# Mutations at the interface of a nanobody with a transposase DDE domain-containing protein

The target is a transposase DDE domain-containing protein from Rhodospirillales.

Target sequence: MLVLTRVKIGVGGHPIDDLVSDLFSDKAAAQIIGRDYIQSTRDPFTIRKKMDSLLQVISGYDAPTKKRTVKKLIKHDFITARVVIVNGWVLSETEVTLCTLALTS

Starting nanobody, numbered sequentially along its chain: QVQLQESGGGLVQAGGSLRLSCAASGTIYSIDAGGWYRQAPGKERELVASIFLDDITYYADSVKGRFTISRDNAKNTVYLQMNSLKPEDTAVYYCAVFVPRRGPDEEGNVYWGQGTQVTVSS

Predicted complex (target, then binder):
Amino acid sequence: MLVLTRVKIGVGGHPIDDLVSDLFSDKAAAQIIGRDYIQSTRDPFTIRKKMDSLLQVISGYDAPTKKRTVKKLIKHDFITARVVIVNGWVLSETEVTLCTLALTS
Amino acid sequence: QVQLQESGGGLVQAGGSLRLSCAASGTIYSIDAGGWYRQAPGKERELVASIFLDDITYYADSVKGRFTISRDNAKNTVYLQMNSLKPEDTAVYYCAVFVPRRGPDEEGNVYWGQGTQVTVSS
Repeated sequence: MLVLTRVKIGVGGHPIDDLVSDLFSDKAAAQIIGRDYIQSTRDPFTIRKKMDSLLQVISGYDAPTKKRTVKKLIKHDFITARVVIVNGWVLSETEVTLCTLALTS
Repeated sequence: QVQLQESGGGLVQAGGSLRLSCAASGTIYSIDAGGWYRQAPGKERELVASIFLDDITYYADSVKGRFTISRDNAKNTVYLQMNSLKPEDTAVYYCAVFVPRRGPDEEGNVYWGQGTQVTVSS
């Protein structure tokens, strides 16, 4: 059973594992979403570039700035309708990118 | 600074098999994603198969069950095993790989091969 909870919205200044754990209730659930998204795509290289770009954007920031930046990107994705549906969940492109990053940690 | 060497194409009878190889060399530490695309005359290039990290794969519906993508991390090489080939598989096959950055001042990039012809005769 896959459980994805948005109640934990905070993203800490921790390594990428901490960002994923703060955003999702279960890292394993995030990994399942990431894997399913990659397996459904016809453009795997764009996903990989987005993973690198997100890491680059938050690189070198302190914890509060990383958190604000990710939250801002998620909000912007929803405002501009940059969303995907994976396993019945509506996720922003930033959120699904974090799910794919969970596969590398 | 990354060079791709594609090999394994050629002419084969319908029902036969070929194995394509795509070896990456140059300034490369690893490959995080690899893929094979194909383009038949007069058609758009299409993704045939991809391998992401070590174990996540995608296959176009037209090749599922017949083609297998794999990779050898030690050789920085991506393979496409093509079985039960059909005349419809005739195309130029292109390899693409993603090479991640090695440091903070570099970017990861996608590199493309020059293509190898696969011709399946009836």

All structures and statements about binding come from computed predictions of the interface, and none has been tested by experiment.

## 1. F52M and I56D

The nanobody mutations F52M and I56D, both in CDR2, are predicted to weaken binding greatly. In the starting design, the F52 ring rests against target I38, R48 and M51, while I56 lies along the target helix bearing R35, I38 and Q39. The mutant cannot be placed reliably, but losing a ring and setting a charge beside target I38 plausibly spoils a hydrophobic patch. The starting design remains the current lead.

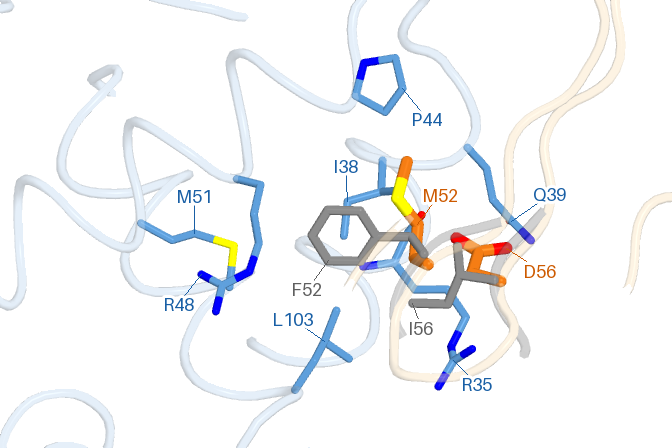
F52M and I56D overlaid on the starting pose near target I38, R48 and M51, with old side chains gray, new ones orange and target residues blue. Each close-up shows one of several predicted models, with close polar atoms joined by dashes; some don't hold up in repeat predictions, and the text doesn't count them.

## 2. A33L and I56V

With A33L in CDR1 and I56V in CDR2, predicted affinity rises sharply. Where alanine reaches only target F45, leucine spans P44, F45 and R48, and the valine keeps all of isoleucine's partners. Elsewhere, binder R101 gains target D52 and Q56, binder F52 trades target R48 for L103, and binder L53 leaves target T104. Fuller packing by leucine is a likely explanation, although neither mutation is tested alone. Both are carried forward.

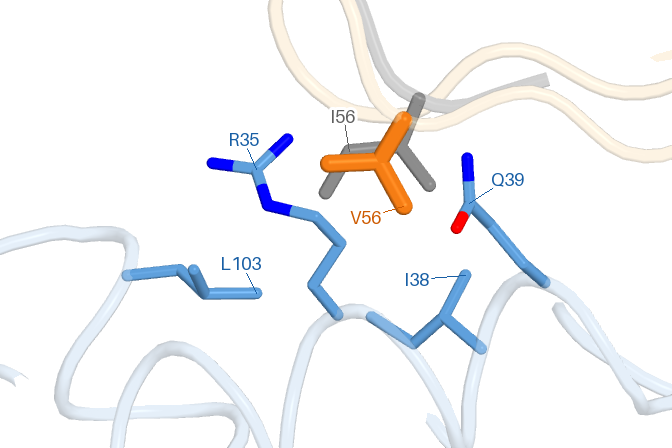
I56V beside target R35, I38, Q39 and L103.

## 3. D54N, Y58F and V110T

The mutant carrying D54N, Y58F and V110T is predicted to bind worse than the current lead. In CDR2, Y58 lies against target T41 and R42, whereas phenylalanine only grazes Q39 and T41. The new N54 brushes target L103, and in CDR3, T110 keeps target F45 but loses K49. The salt bridge from binder D55 to target R35 also disappears, so the mutant seems to give up contacts for little in return.

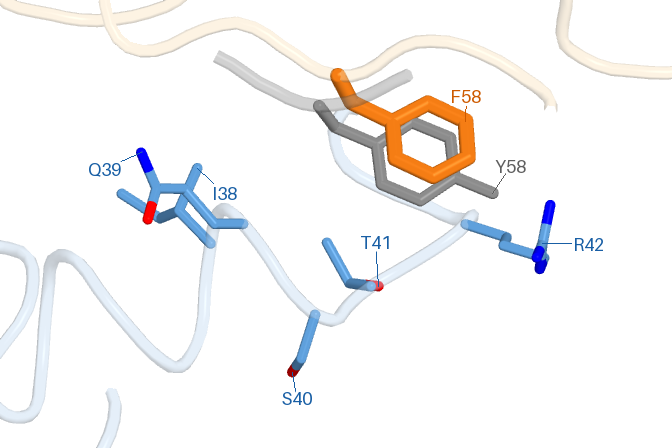
Y58F with target Q39, T41 and R42.

## 4. D54N and V110T

D54N and V110T, this time without Y58F, also lower predicted affinity. Threonine again loses target K49, the bridge from binder D55 to target R35 again breaks, and binder L53 and R101 release target L103 and Q56, respectively. Y58F is therefore not needed for a loss in this background, though the effects of the other two mutations cannot be separated.

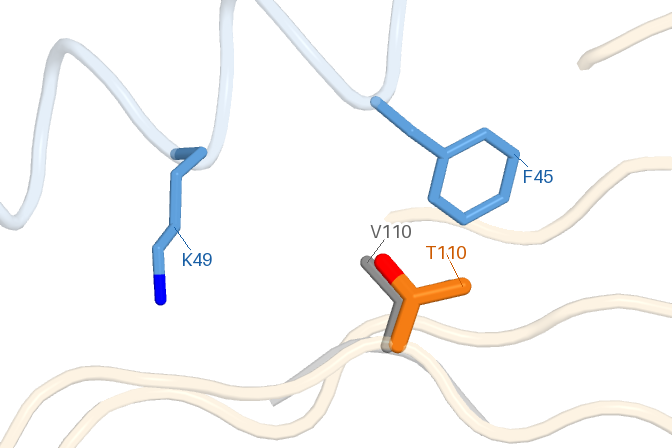
V110T next to target F45 and K49.

## 5. S50L, T57Q and Y58N

Together, the CDR2 mutations S50L, T57Q and Y58N are predicted to weaken binding severely. In the current lead, the small S50 sits against target P44, T57 skims target Q39, and Y58 covers target T41 and R42. No dependable pose emerges for the mutant. Leucine may crowd the proline, and asparagine offers much less packing surface than an aromatic ring.

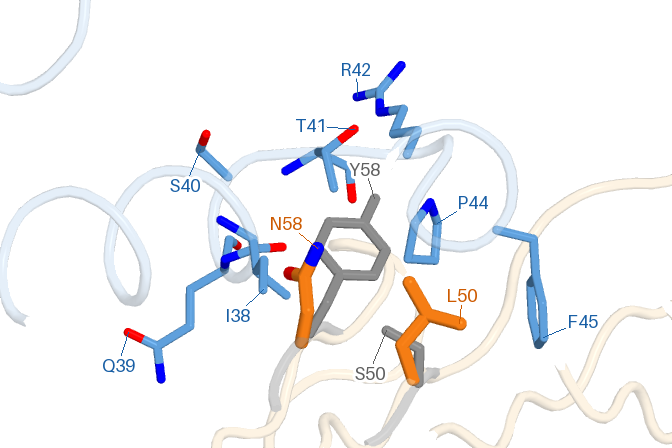
Y58N and S50L superimposed on the current lead's pose, near target T41, R42 and P44.

## 6. V56D and R101K

Predicted affinity falls steeply with V56D and R101K. Binder V56 lies against target R35, I38 and Q39, while R101 in CDR3 holds target D52 through a salt bridge and a hydrogen bond to its backbone. The mutant's contacts are uncertain. Lysine keeps the charge but lacks arginine's broad hydrogen-bonding group, and a second poor result with aspartate at position 56 suggests that this site prefers a nonpolar residue.

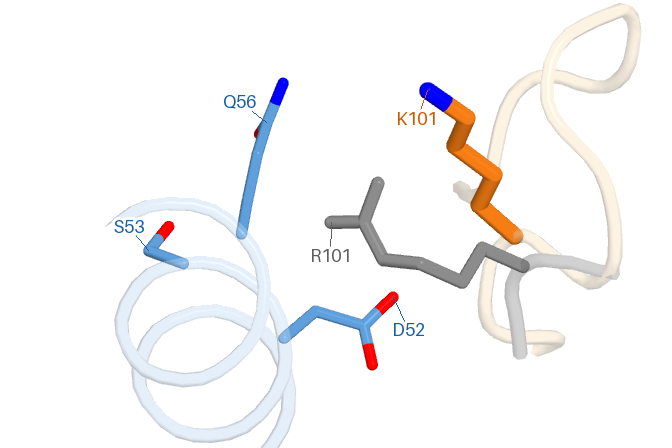
R101K laid onto the current lead's pose beside target D52, S53 and Q56.

## 7. G34R, F52Y and Y58R

Combining G34R, F52Y and Y58R gives a mutant predicted to bind far worse, with no well-defined placement. In the current lead, G34 in CDR1 lightly touches target F45, and F52 sits among the nonpolar target residues I38, M51 and L103. Arginine may not fit where glycine does, a hydroxyl at position 52 may be costly to bury, and R58 could be repelled by target R42.

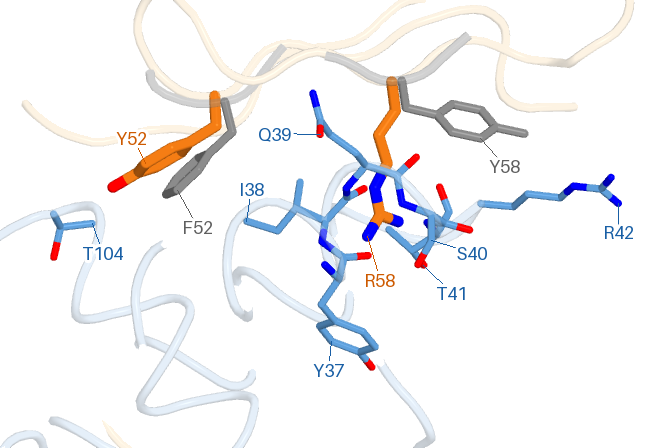
F52Y and Y58R overlaid on the current lead's pose, with target I38, R42 and T104.

## 8. G34S, D54N and Y58F

G34S, D54N and Y58F are predicted to strengthen binding, and the nanobody shifts on the target. Binder position 54, previously without a steady partner, now hydrogen-bonds to the backbone of target L103 and rests against T104. The ring at position 58 moves from target T41 and R42 to R35, I38 and Q39, and the backbone of binder T57 bonds to target R35. Serine, like glycine, only grazes target F45.

The new CDR2 contacts may outweigh those lost by binder S50 and L53. Because D54N and Y58F also appear in mutant 3, their value seems to depend on the accompanying mutations and the pose. All three mutations enter the current lead.

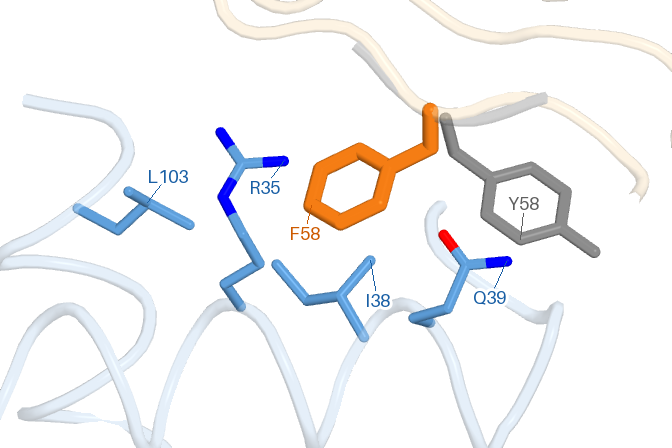
Y58F near target R35, I38, Q39 and L103, with the previous binder laid onto the new pose.

## 9. Y59K, F98R and R101I

Y59K, F98R and R101I cause a large drop in predicted affinity. In the current lead's CDR3, F98 contacts target F45, R48, K49 and D52, and R101 pairs with target D52. Binder Y59 bonds to target Q39 through its backbone. The mutant has no trustworthy pose, but F98R would put a positive charge beside two basic residues, and isoleucine cannot reproduce arginine's polar contacts.

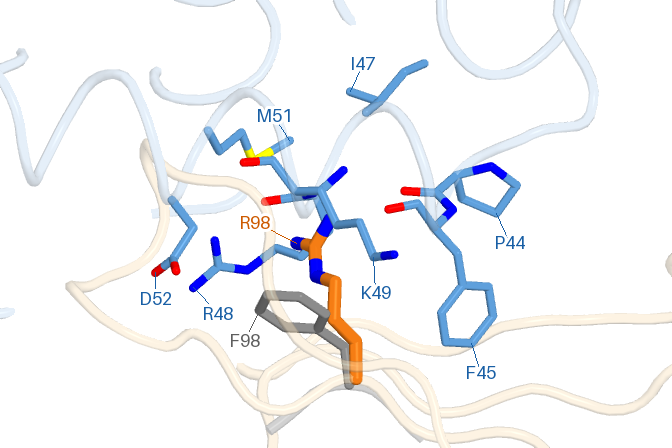
F98R superimposed on the current lead's pose among target F45, R48, K49 and D52.

## 10. D32A, V97I and G108L

Binding is predicted to be much weaker with D32A, V97I and G108L. Binder D32 in CDR1 forms a salt bridge with target R48, whereas V97 and G108 in CDR3 only brush target F45 and D52, respectively. Loss of the bridge is the simplest explanation, although without a reliable model of the complex, crowding by the larger CDR3 residues remains possible.

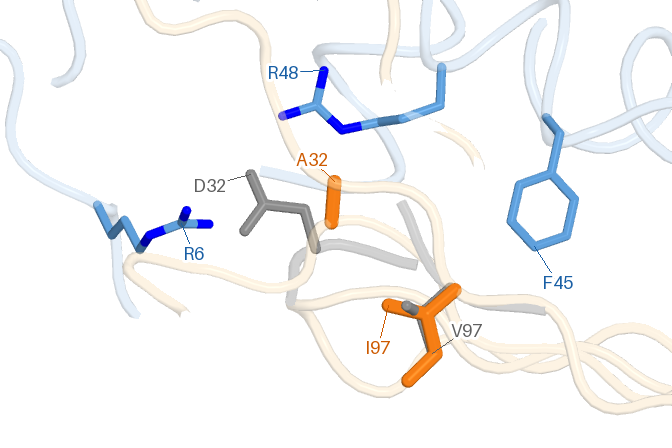
D32A and V97I laid onto the current lead's pose, with target R6, F45 and R48.

## 11. S30Y, L33I and F52W

The mutant with S30Y, L33I and F52W is predicted to bind far worse. Tryptophan retains phenylalanine's partners and adds target I47, while the new tyrosine in CDR1 scarcely reaches target R48. However, I33 loses target P44, and binder F98 and R101 both lose packing against target D52, along with the arginine's salt bridge. Extra contact at one position appears not to repay losses elsewhere.

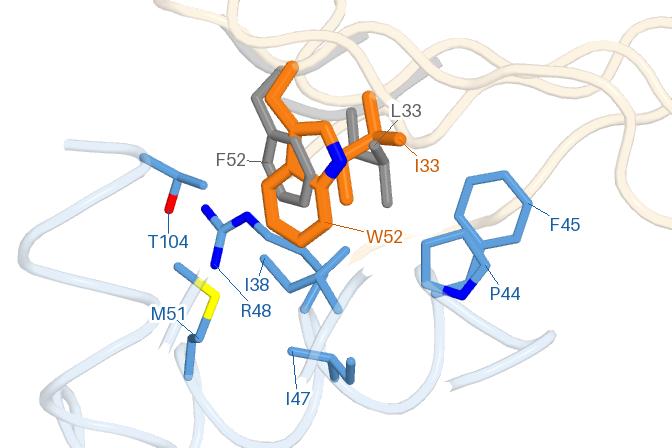
F52W and L33I with target I38, P44, F45, I47 and M51.

## 12. F52Q and F98W

F52Q with F98W is predicted to weaken binding greatly, and the resulting pose is uncertain. Binder F52 normally lies among target I38, P44, M51 and T104, a largely nonpolar site that glutamine probably fills poorly. Tryptophan may in turn be too large for the place F98 occupies between target F45 and D52.

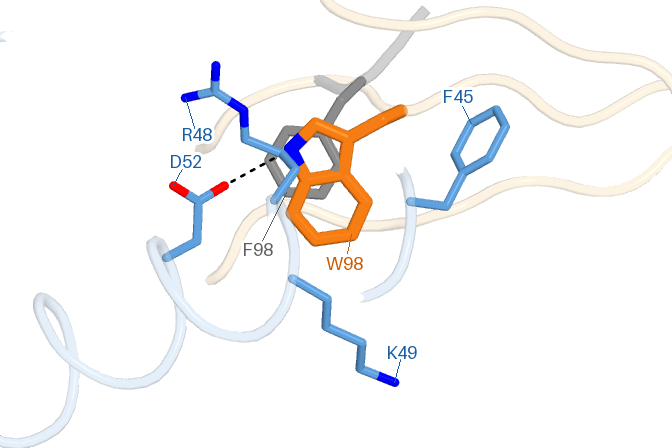
F98W beside target F45, R48, K49 and D52.

## 13. S30Q, D32Q and F58W

With S30Q, D32Q and F58W, predicted affinity falls sharply. Binder S30 has no steady contact to lose, but D32Q removes the charge that pairs with target R48, and F58W enlarges a ring already lying against target R35, I38 and Q39. Either could be responsible, and the mutant's placement is too doubtful to distinguish them.

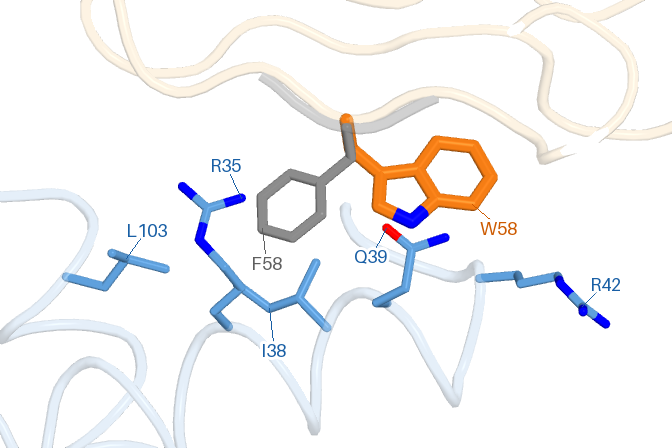
F58W overlaid on the current lead's pose near target R35, I38 and Q39.

## 14. G35K and F98W

G35K and F98W are predicted to make binding far weaker. Binder G35 in CDR1 lies at the edge of target F45, the same ring that F98 contacts. No convincing complex is obtained, but both mutations add bulk around this residue, which suggests that little spare room exists there.

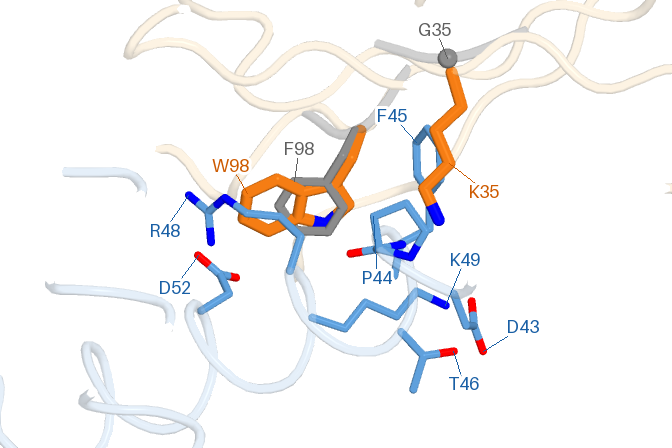
F98W and G35K superimposed on the current lead's pose around target P44, F45 and R48.

## 15. D55G, T57I and V110T

Predicted affinity rises with D55G, T57I and V110T. The mutated residues' own contacts do not explain the gain: position 55 has no steady partner before or after, I57 loses the backbone bond to target R35, and T110 stays against target F45.

The new interactions lie elsewhere. Binder Y37 hydrogen-bonds to target D43, binder E107 forms a salt bridge with target K49, and binder R101 exchanges its bridge to target D52 for a bond to the backbone of target L55. The loops may be settling differently. All three mutations are kept, including V110T, which earlier accompanies two losses.

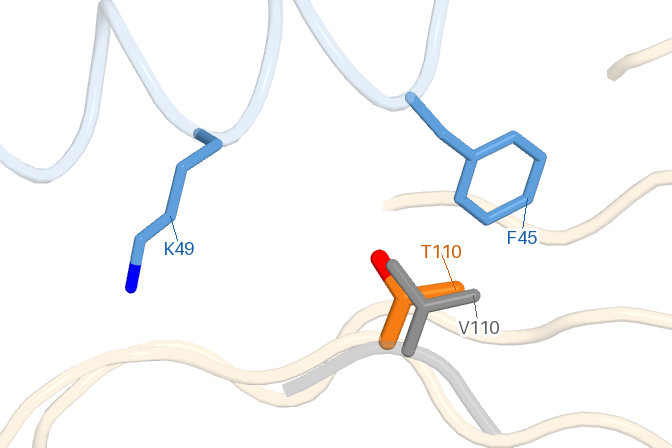
V110T with target F45 and K49.

## 16. L33I, V56L and G108R

The combination of L33I, V56L and G108R is predicted to bind worse. Binder positions 33 and 56 keep their partners, but the backbone bonds from G108 to target K49 and D52 vanish, and arginine finds no steady contact. Although binder N109 gains target K49, binder Y37, F52 and F98 lose target D43, M51 and D52, respectively. Glycine may permit a CDR3 conformation that arginine disfavors, though G108R is not tested alone.

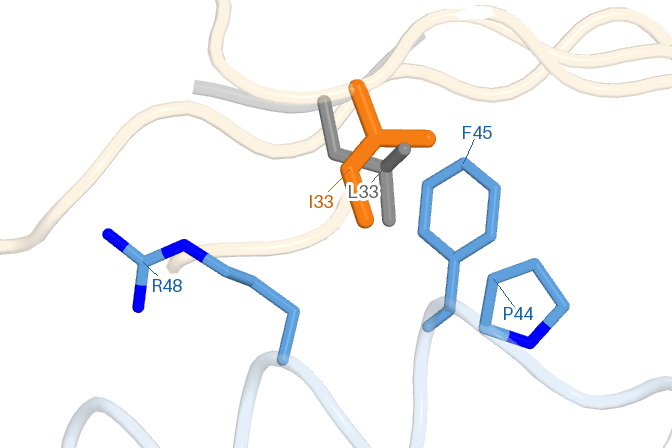
L33I against target P44, F45 and R48.

## The resulting design and the target's preferences

Mutant 15 is the best design overall and is predicted to bind far better than the starting nanobody. It carries A33L, G34S, D54N, D55G, I56V, T57I, Y58F and V110T, and its interface is modelled with confidence.

Final sequence: QVQLQESGGGLVQAGGSLRLSCAASGTIYSIDLSGWYRQAPGKERELVASIFLNGVIFYADSVKGRFTISRDNAKNTVYLQMNSLKPEDTAVYYCAVFVPRRGPDEEGNTYWGQGTQVTVSS

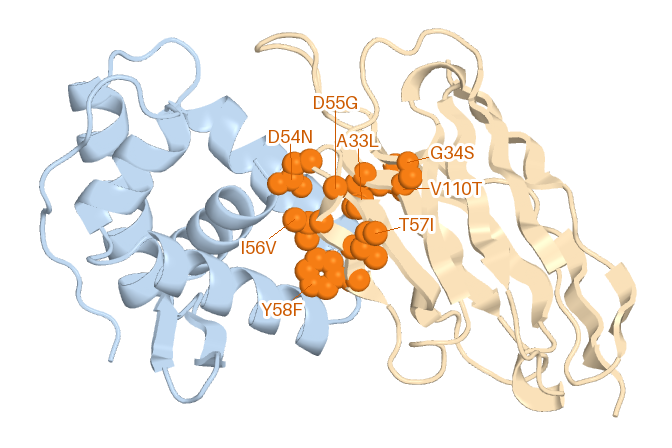
The final complex, with the target pale blue, the binder pale orange and side chains that differ from the start as orange spheres.

The predictions favor close, mostly nonpolar packing around target P44 and F45, supplied by binder L33 and F98 with support from framework Y37 and L47. A second patch, around target I38, M51 and L103, suits phenylalanines at binder positions 52 and 58 and a compact hydrophobic residue at 56. Polar contacts complete the interface: an acid at binder position 32 for target R48, asparagine at 54 for the backbone of target L103 and T104, and arginine at 101, glutamate at 107 and glycine at 108 for the target helix from K49 to Q56.

The predictions disfavor charges at binder positions 56 and 98, neutralizing D32, replacing F52, enlarging the interface phenylalanines to tryptophan, and bulky residues at 34, 35, 50 or 108. Since every mutant combines several mutations, these preferences are inferences, but together they point to nonpolar side chains of matched size, bordered by complementary charges and backbone hydrogen bonds.